# Tracing a minibinder's interface with ribosome hibernation promoting factor

The target is the bacterial ribosome hibernation promoting factor.

Target sequence: MLKIRTGGQVKVVVKNFKLTAAFEKHVHSKMDSIEKTFSLTDVTITVSREKTSSTAQFLGRETHGATVKIRCSAPDAYAAVDKLRNLCKEKFARIKEKQSSKRRTAEVIPEPPKERIIKMRVSPMSRQEATDKMTSRNYNFWLFVDRESGIFTALYRKENGEMAVAHPVFDE

Starting minibinder sequence: SLNSKEYKKLFKFFHKQLAKQFKKQGIKPSKEKQRQITEAVVEPIIRAYKKKIIDFEIVIIFN

Predicted complex (target, then binder):
Amino acid sequence: MLKIRTGGQVKVVVKNFKLTAAFEKHVHSKMDSIEKTFSLTDVTITVSREKTSSTAQFLGRETHGATVKIRCSAPDAYAAVDKLRNLCKEKFARIKEKQSSKRRTAEVIPEPPKERIIKMRVSPMSRQEATDKMTSRNYNFWLFVDRESGIFTALYRKENGEMAVAHPVFDE
Amino acid sequence: SLNSKEYKKLFKFFHKQLAKQFKKQGIKPSKEKQRQITEAVVEPIIRAYKKKIIDFEIVIIFN
């Protein structure tokens, strides 16, 4: 099923329990400071409930494109999120320290999880905006509604490397 | 509404683009899985066109 979303800096996903407004607010209150402090993008917090414990996972990207994944467990979902926040603060503070030093060896960040292959918001934008988004995500195509024409449009890269435009809907 | 000729054009286009993207990411889905994912992209586009929806999100998850 396709879901329509507007904005949102931190996405919250729950498994094996119902996402309540109170829990969602708790996650945002704990994690929004991490996003702001460390200038993160594409942050997803996943919380799973088991019989006797809960697991919380942070997945996010730094401004320089590196991916960070942090996971922890606790007796309940609220505690797991609290613990995750503390681990994220420590990890990102250490990363910021390394990035400010020119003597450090480049640290390899683990590859992103395989559970999300493509995430693309189809919305009104100019062709230049679509080009920028396609390039920044390293996608070979980008779907959007061309703001000038109002038409569903696909931007893609041809085999010769040139950018091209296709209209995946049809002529009158 | 779209006819089968137009559906086939959309399917062929997105099948090709998704295959290129999966290769770039080092993922080789089965032939049947590739077909299923392509349909999952094309169907929302057709619905959005028919209902004049201009802002939606496509998320593809590969297990």

All structures and outcomes here are computed predictions, and none has been verified by measurement.

## The first helix and the strand

Q: Does F13L, in the binder's first helix, reduce binding to the target?

A: Yes, it is predicted to reduce it. The binder's F13 lies against target A154, Y156 and A166. Leucine is also hydrophobic, but probably covers this patch less well than a broad, flat ring. The mutant cannot be placed reliably on the target. The template, meaning the best design so far, remains the starting sequence.

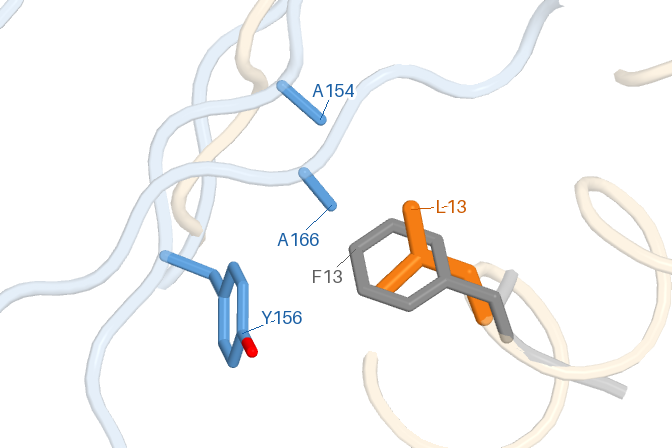
F13L laid onto the template's pose, with the old side chain gray, the new one orange, and target A154, Y156 and A166 blue. These views use one predicted model apiece and draw its polar contacts as dashes; the description keeps to bonds found in a majority of the models.

Q: Relative to the template, would F62E, near the end of the binder's strand, be expected to raise or lower binding?

A: Lower it sharply, most likely. The binder's F62 only grazes target K114, E115 and I117, and the mutant's position is uncertain, so contacts do not explain so large a loss. Glutamate may suffer from lacking a ring or from bringing negative charge near target E115. The template keeps F62.

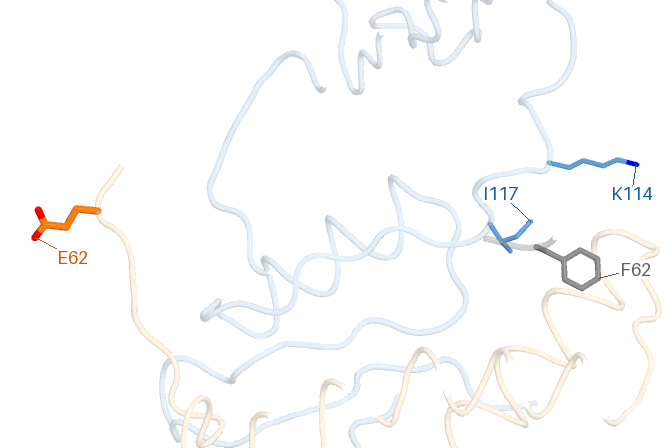
F62E laid onto the template's pose beside target K114 and I117.

Q: Say what Q25V, I53M, F56E and I61M together do to the interaction with the target.

A: They greatly loosen the predicted interaction and are dropped. In the template, helix residue Q25 and loop residue I53 hardly reach the target. On the strand, I61 meets target E115, while F56 hydrogen-bonds to target V122, backbone to backbone, and rests against target V122 and F152. A charge in that nonpolar spot is a plausible culprit, but the mutant has no dependable pose and no mutation is isolated.

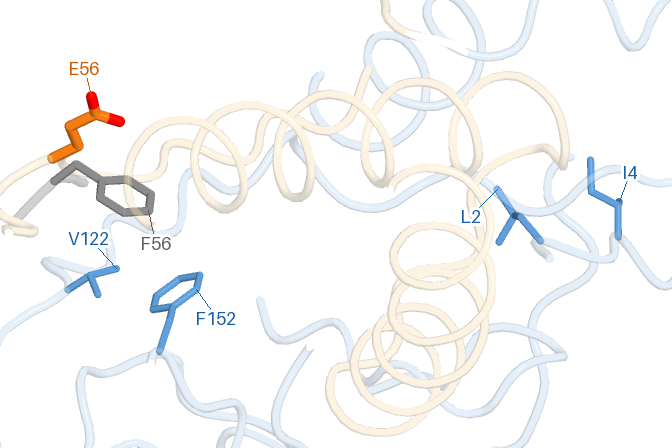
F56E with target L2, I4, V122 and F152.

Q: Tag the L18E mutant, altered in the first helix, with one of: better, worse, tie.

A: Worse, by a wide predicted margin. The binder's L18 leans on the ring of target F141. Glutamate would probably have to shed water there with no opposite charge to compensate. No convincing bound arrangement emerges, and the template keeps leucine.

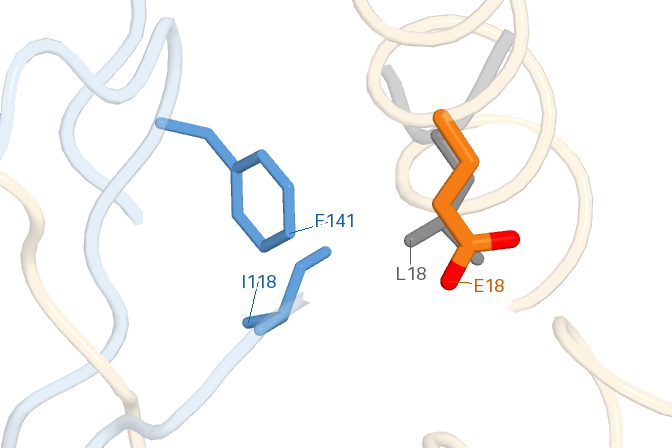
L18E laid onto the template's pose near target I118 and F141.

Q: Do the first-helix mutations E6Q and K24S make the binder–target association less stable?

A: No, the modelled association becomes more stable, and both enter the template. Binder position 6 stays peripheral, brushing target V169 and D171 instead of F170. The binder's K24 touches target N138 and hydrogen-bonds to its backbone, whereas the shorter S24 just reaches target N140. Meanwhile, binder K20 gains a backbone hydrogen bond to target N140, and binder Q17 loses its bond to that residue. These exchanges do not clearly explain the gain or show which mutation supplies it.

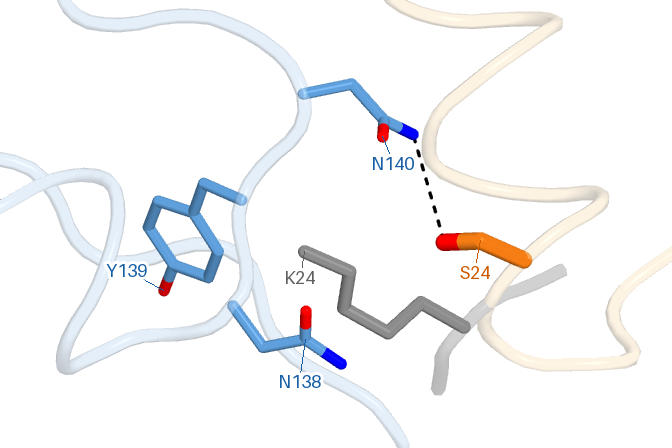
K24S beside target N138, Y139 and N140.

## The second helix and the strand

Q: Do Y49F, in the second helix, and E57Q, in the strand, reduce binding to the target?

A: Yes, predicted binding falls steeply, and neither is kept. The template's Y49 sits against target V169 and F170, and its E57 against target K119. One mutation removes a hydroxyl, and the other removes a negative charge beside a lysine. Either loss could matter, and with no trustworthy pose for the mutant, the cause stays open.

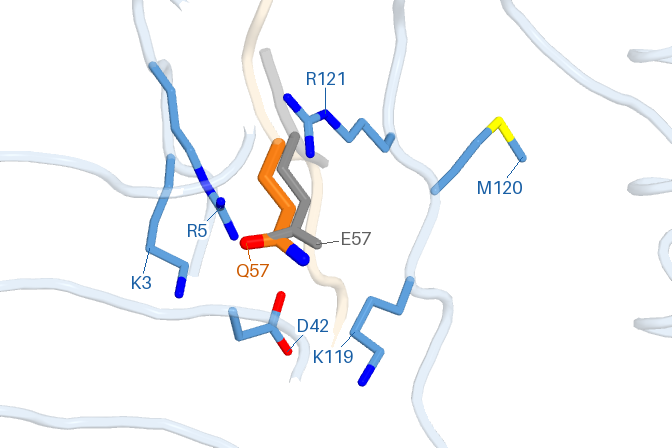
E57Q laid onto the template's pose among target K3, R5, K119 and R121.

Q: Would I27L, Y49W, F56Y and I60V together be expected to raise or lower binding relative to the template?

A: Lower it, most likely by a lot, so the template stands. Its loop residue I27 has no persistent target contact, but Y49, F56 and I60 all meet hydrophobic target residues, with I60 also pairing with the backbone of target I118. Tryptophan adds bulk, tyrosine adds a hydroxyl and valine removes a carbon. Any of these might spoil a close fit, though the mutant's placement is too uncertain to tell.

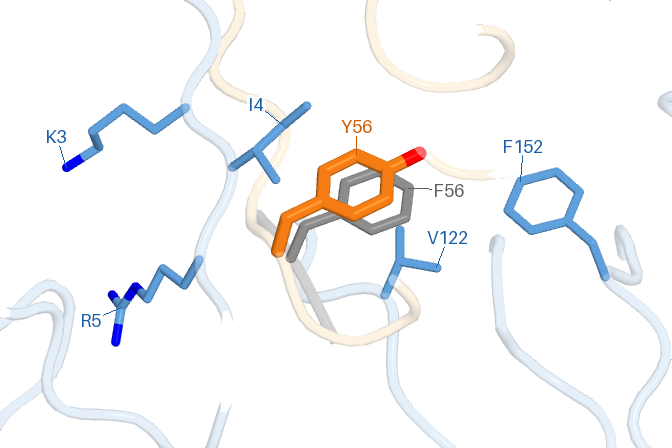
F56Y laid onto the template's pose near target I4, V122 and F152.

Q: Say what F62Q, in the strand, does to the interaction with the target.

A: It loosens the computed interaction severely and is discarded. The binder's F62 only skims target E115 here, and the mutant finds no clear pose, so contacts again say little. Because neutral glutamine fares badly just as glutamate does, charge alone is an unlikely explanation. Loss of the ring fits both results.

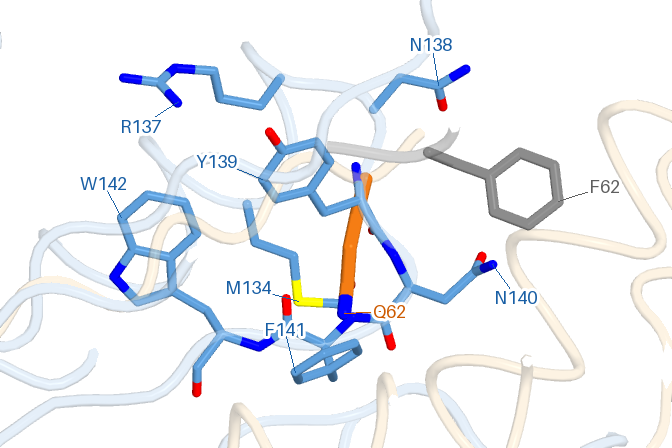
F62Q laid onto the template's pose, with target residues including N138, Y139, N140 and F141.

## The loop before the strand

Q: Tag the I54Y mutant with one of: better, worse, tie.

A: Better, by prediction, and Y54 joins the template. In this binder loop, I54 contacts target P124 and V145. Tyrosine keeps target V145, leaves P124 and reaches F152 and V169, while the neighbouring binder D55 comes away from target S123. The longer aromatic side chain appears to span this hydrophobic patch more effectively.

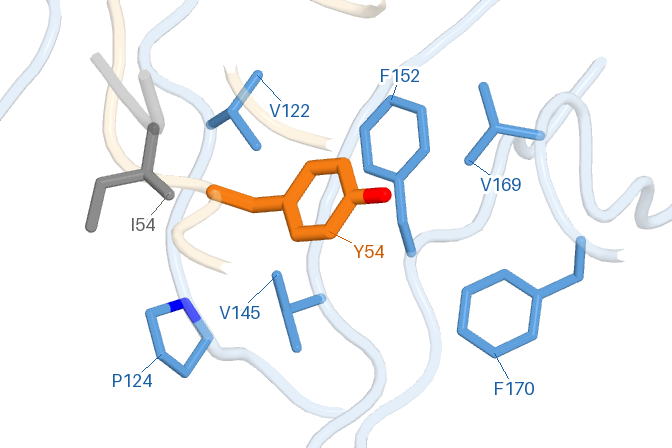
I54Y among target P124, V145, F152 and V169.

## The first helix and the target's N-terminus

Q: Does L18I, in the first helix, make the binder–target association less stable?

A: No, predicted stability is about the same, and the template retains L18. Both side chains rest on target F141. Taken with L18E, this suggests that the position needs a hydrophobic side chain but tolerates different branching.

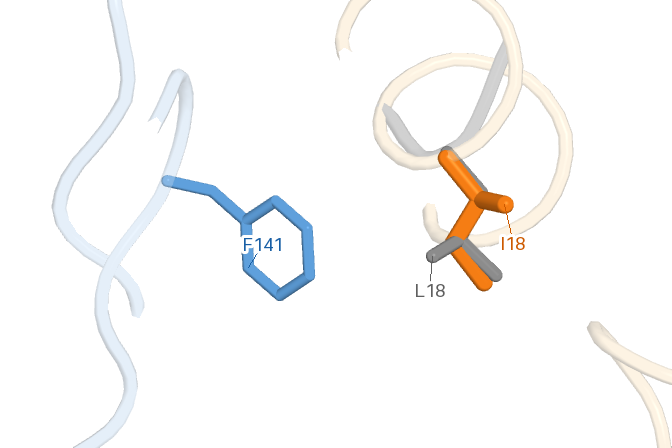
L18I beside target F141, with the old binder laid onto the new pose.

Q: Do K9R, K16A and K20F in the first helix, together with F62H in the strand, reduce binding to the target?

A: No, they are predicted to increase it, and all four are carried forward. Binder K9 forms a salt bridge with target E172 and binder K16 brushes target E159, while their replacements make no lasting contact. K20F gives up hydrogen bonds and a salt bridge with target E159 to lay a ring along target N140, R157, K158 and E159. Even charged residues offer carbon surfaces for such packing.

In the outgoing template, F62 touches target I117 and pairs with the backbone of target E115. The binder's H62 preserves a ring and these contacts, and adds target M1 and L2. Binder F22, P29 and K33 also engage target L2. The broader interface may explain the gain, but no single mutation can be credited.

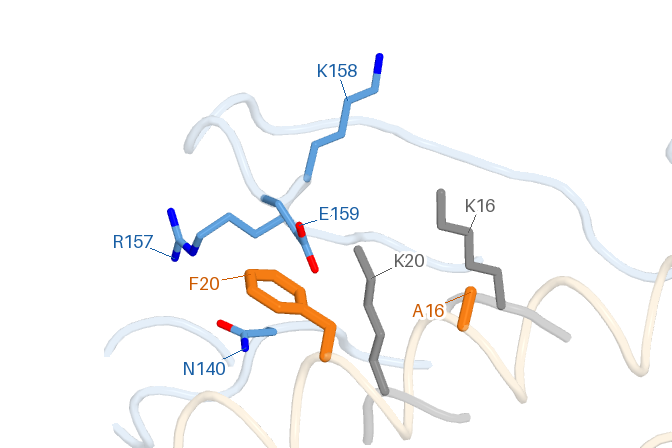
K20F and K16A with target N140, R157, K158 and E159.

## The strand and its neighbouring helices

Q: Relative to the template, would I58V, in mid-strand, be expected to raise or lower binding?

A: Lower it substantially, most likely, so isoleucine stays. Both residues pair with the backbone of target M120, although the mutant loses the salt bridge between binder D55 and target K36. The unchanged local contact does not explain the drop. Perhaps the extra carbon helps seat the strand.

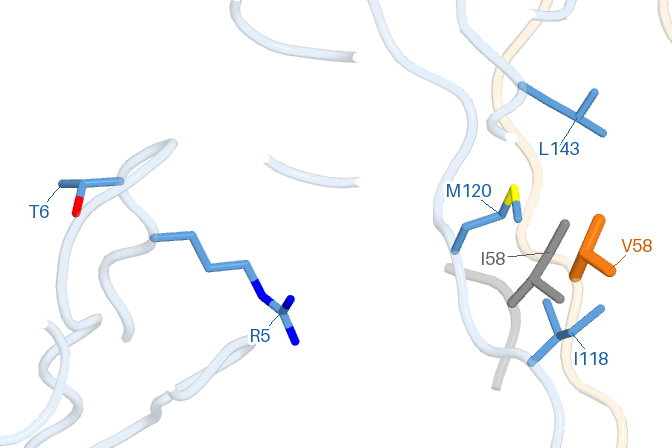
I58V among target R5, T6, I118, M120 and L143.

Q: Say what R9S and F22Y in the first helix, with K33I and A40D in the second, do to the interaction.

A: They are expected to loosen it drastically, and none is retained. The template's R9 has no regular partner, but its F22 contacts target L2 and I117, its K33 hydrogen-bonds to the backbone of target L2, and its A40 meets target I4. Isoleucine has no side-chain hydrogen-bond donor, while tyrosine and aspartate bring polar groups to nonpolar contacts. Each is a possible cause, and the mutant's bound structure is unresolved.

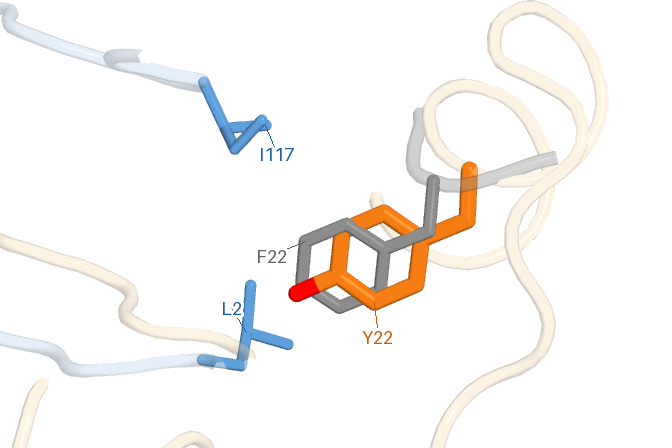
F22Y laid onto the template's pose beside target L2 and I117.

Q: Tag the F56L mutant, altered in the strand, with one of: better, worse, tie.

A: Worse, with a large predicted loss, so the template keeps F56. Leucine preserves both backbone pairing and packing with target V122. Elsewhere, binder F20 parts from target R157, and binder D55 loses its salt bridge with target K36. The phenyl ring may help position the binder in a way that local contacts do not reveal.

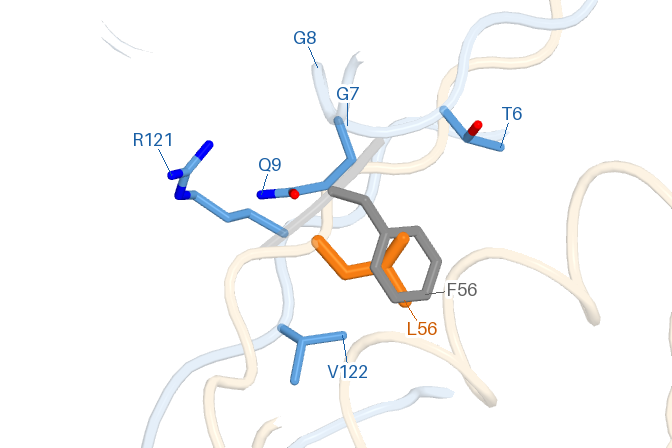
F56L with target T6, G7, G8, Q9, R121 and V122.

## Around the target's C-terminus

Q: Does R9H, in the first helix, make the binder–target association less stable?

A: Yes, the modelled association becomes less stable, and arginine stays. The binder's R9 holds no consistent contact, whereas H9 touches target P168. The salt bridge from binder D55 to target K36 disappears again, which may contribute, though the link to position 9 is unclear. An added contact need not improve the whole interface.

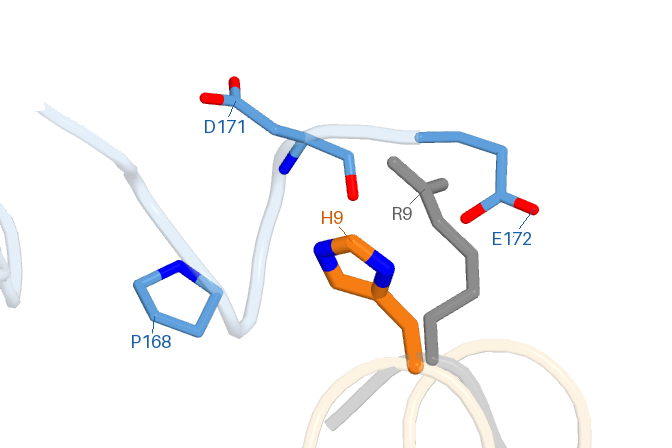
R9H near target P168, D171 and E172.

Q: Do R9K, in the first helix, and Y54M, in the loop, reduce binding to the target?

A: Yes, they greatly reduce predicted binding, and both are rejected. The restored binder K9 only brushes target F170 and E172. Methionine keeps the tyrosine's contact with target V145 but loses F152. The binder shifts, gaining contacts with target Y139, F141 and L143, while its F20 leaves target R157 and its F22 and P29 leave target L2. Losing the ring at binder position 54 is a plausible cause, given I54Y, but this pair does not isolate it.

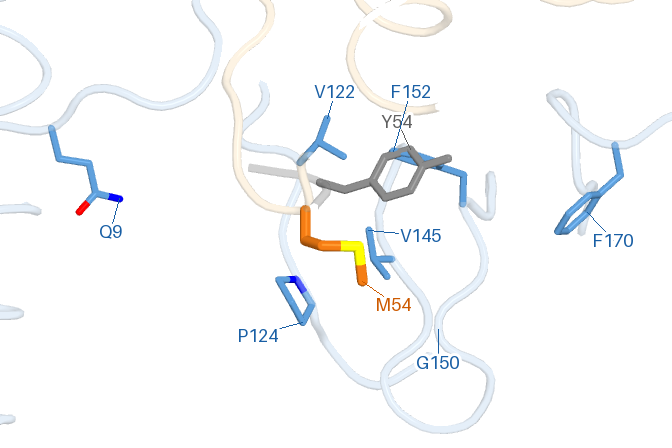
Y54M among target V122, P124, V145, F152 and F170.

## The whole interface

The best design carries E6Q, K9R, K16A, K20F, K24S, I54Y and F62H. It is predicted to bind far better than the starting design, with a confidently modelled interface.

Final sequence: SLNSKQYKRLFKFFHAQLAFQFKSQGIKPSKEKQRQITEAVVEPIIRAYKKKIYDFEIVIIHN

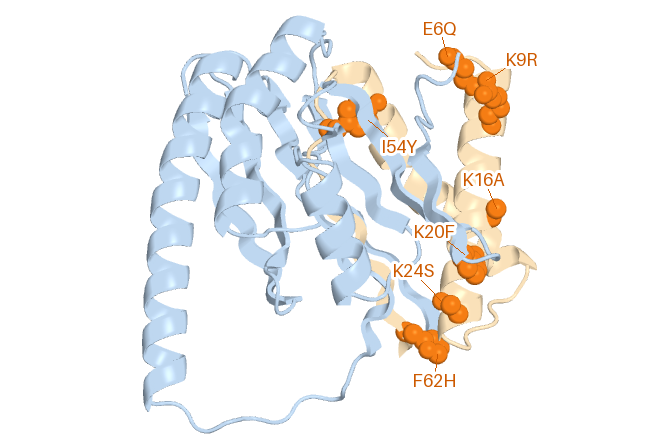
The final complex, with the target pale blue, the binder pale orange and the side chains that differ from the start as orange spheres.

The predictions favor a binder strand, residues 56 to 63, that pairs its backbone with target E115 to V122 on one side and target M1 to G7 on the other. Side chains still matter there: phenylalanine is preferred at 56, isoleucine at 58 and a ring at 62. Just before the strand, the binder's Y54 covers target V145 and F152, and its D55 forms salt bridges with target K36 and R121.

On the binder's first helix, the predictions favor phenylalanine at 13 and leucine or isoleucine at 18. Binder F20 against target R157 to E159, and binder F22, K33 and H62 around target L2, belong to the favored arrangement, though their separate contributions are unknown. The changes to avoid are placing charge against hydrophobic target patches, removing the rings at binder positions 13, 54, 56 and 62, and shortening the side chain at 58, even when its backbone pairing survives.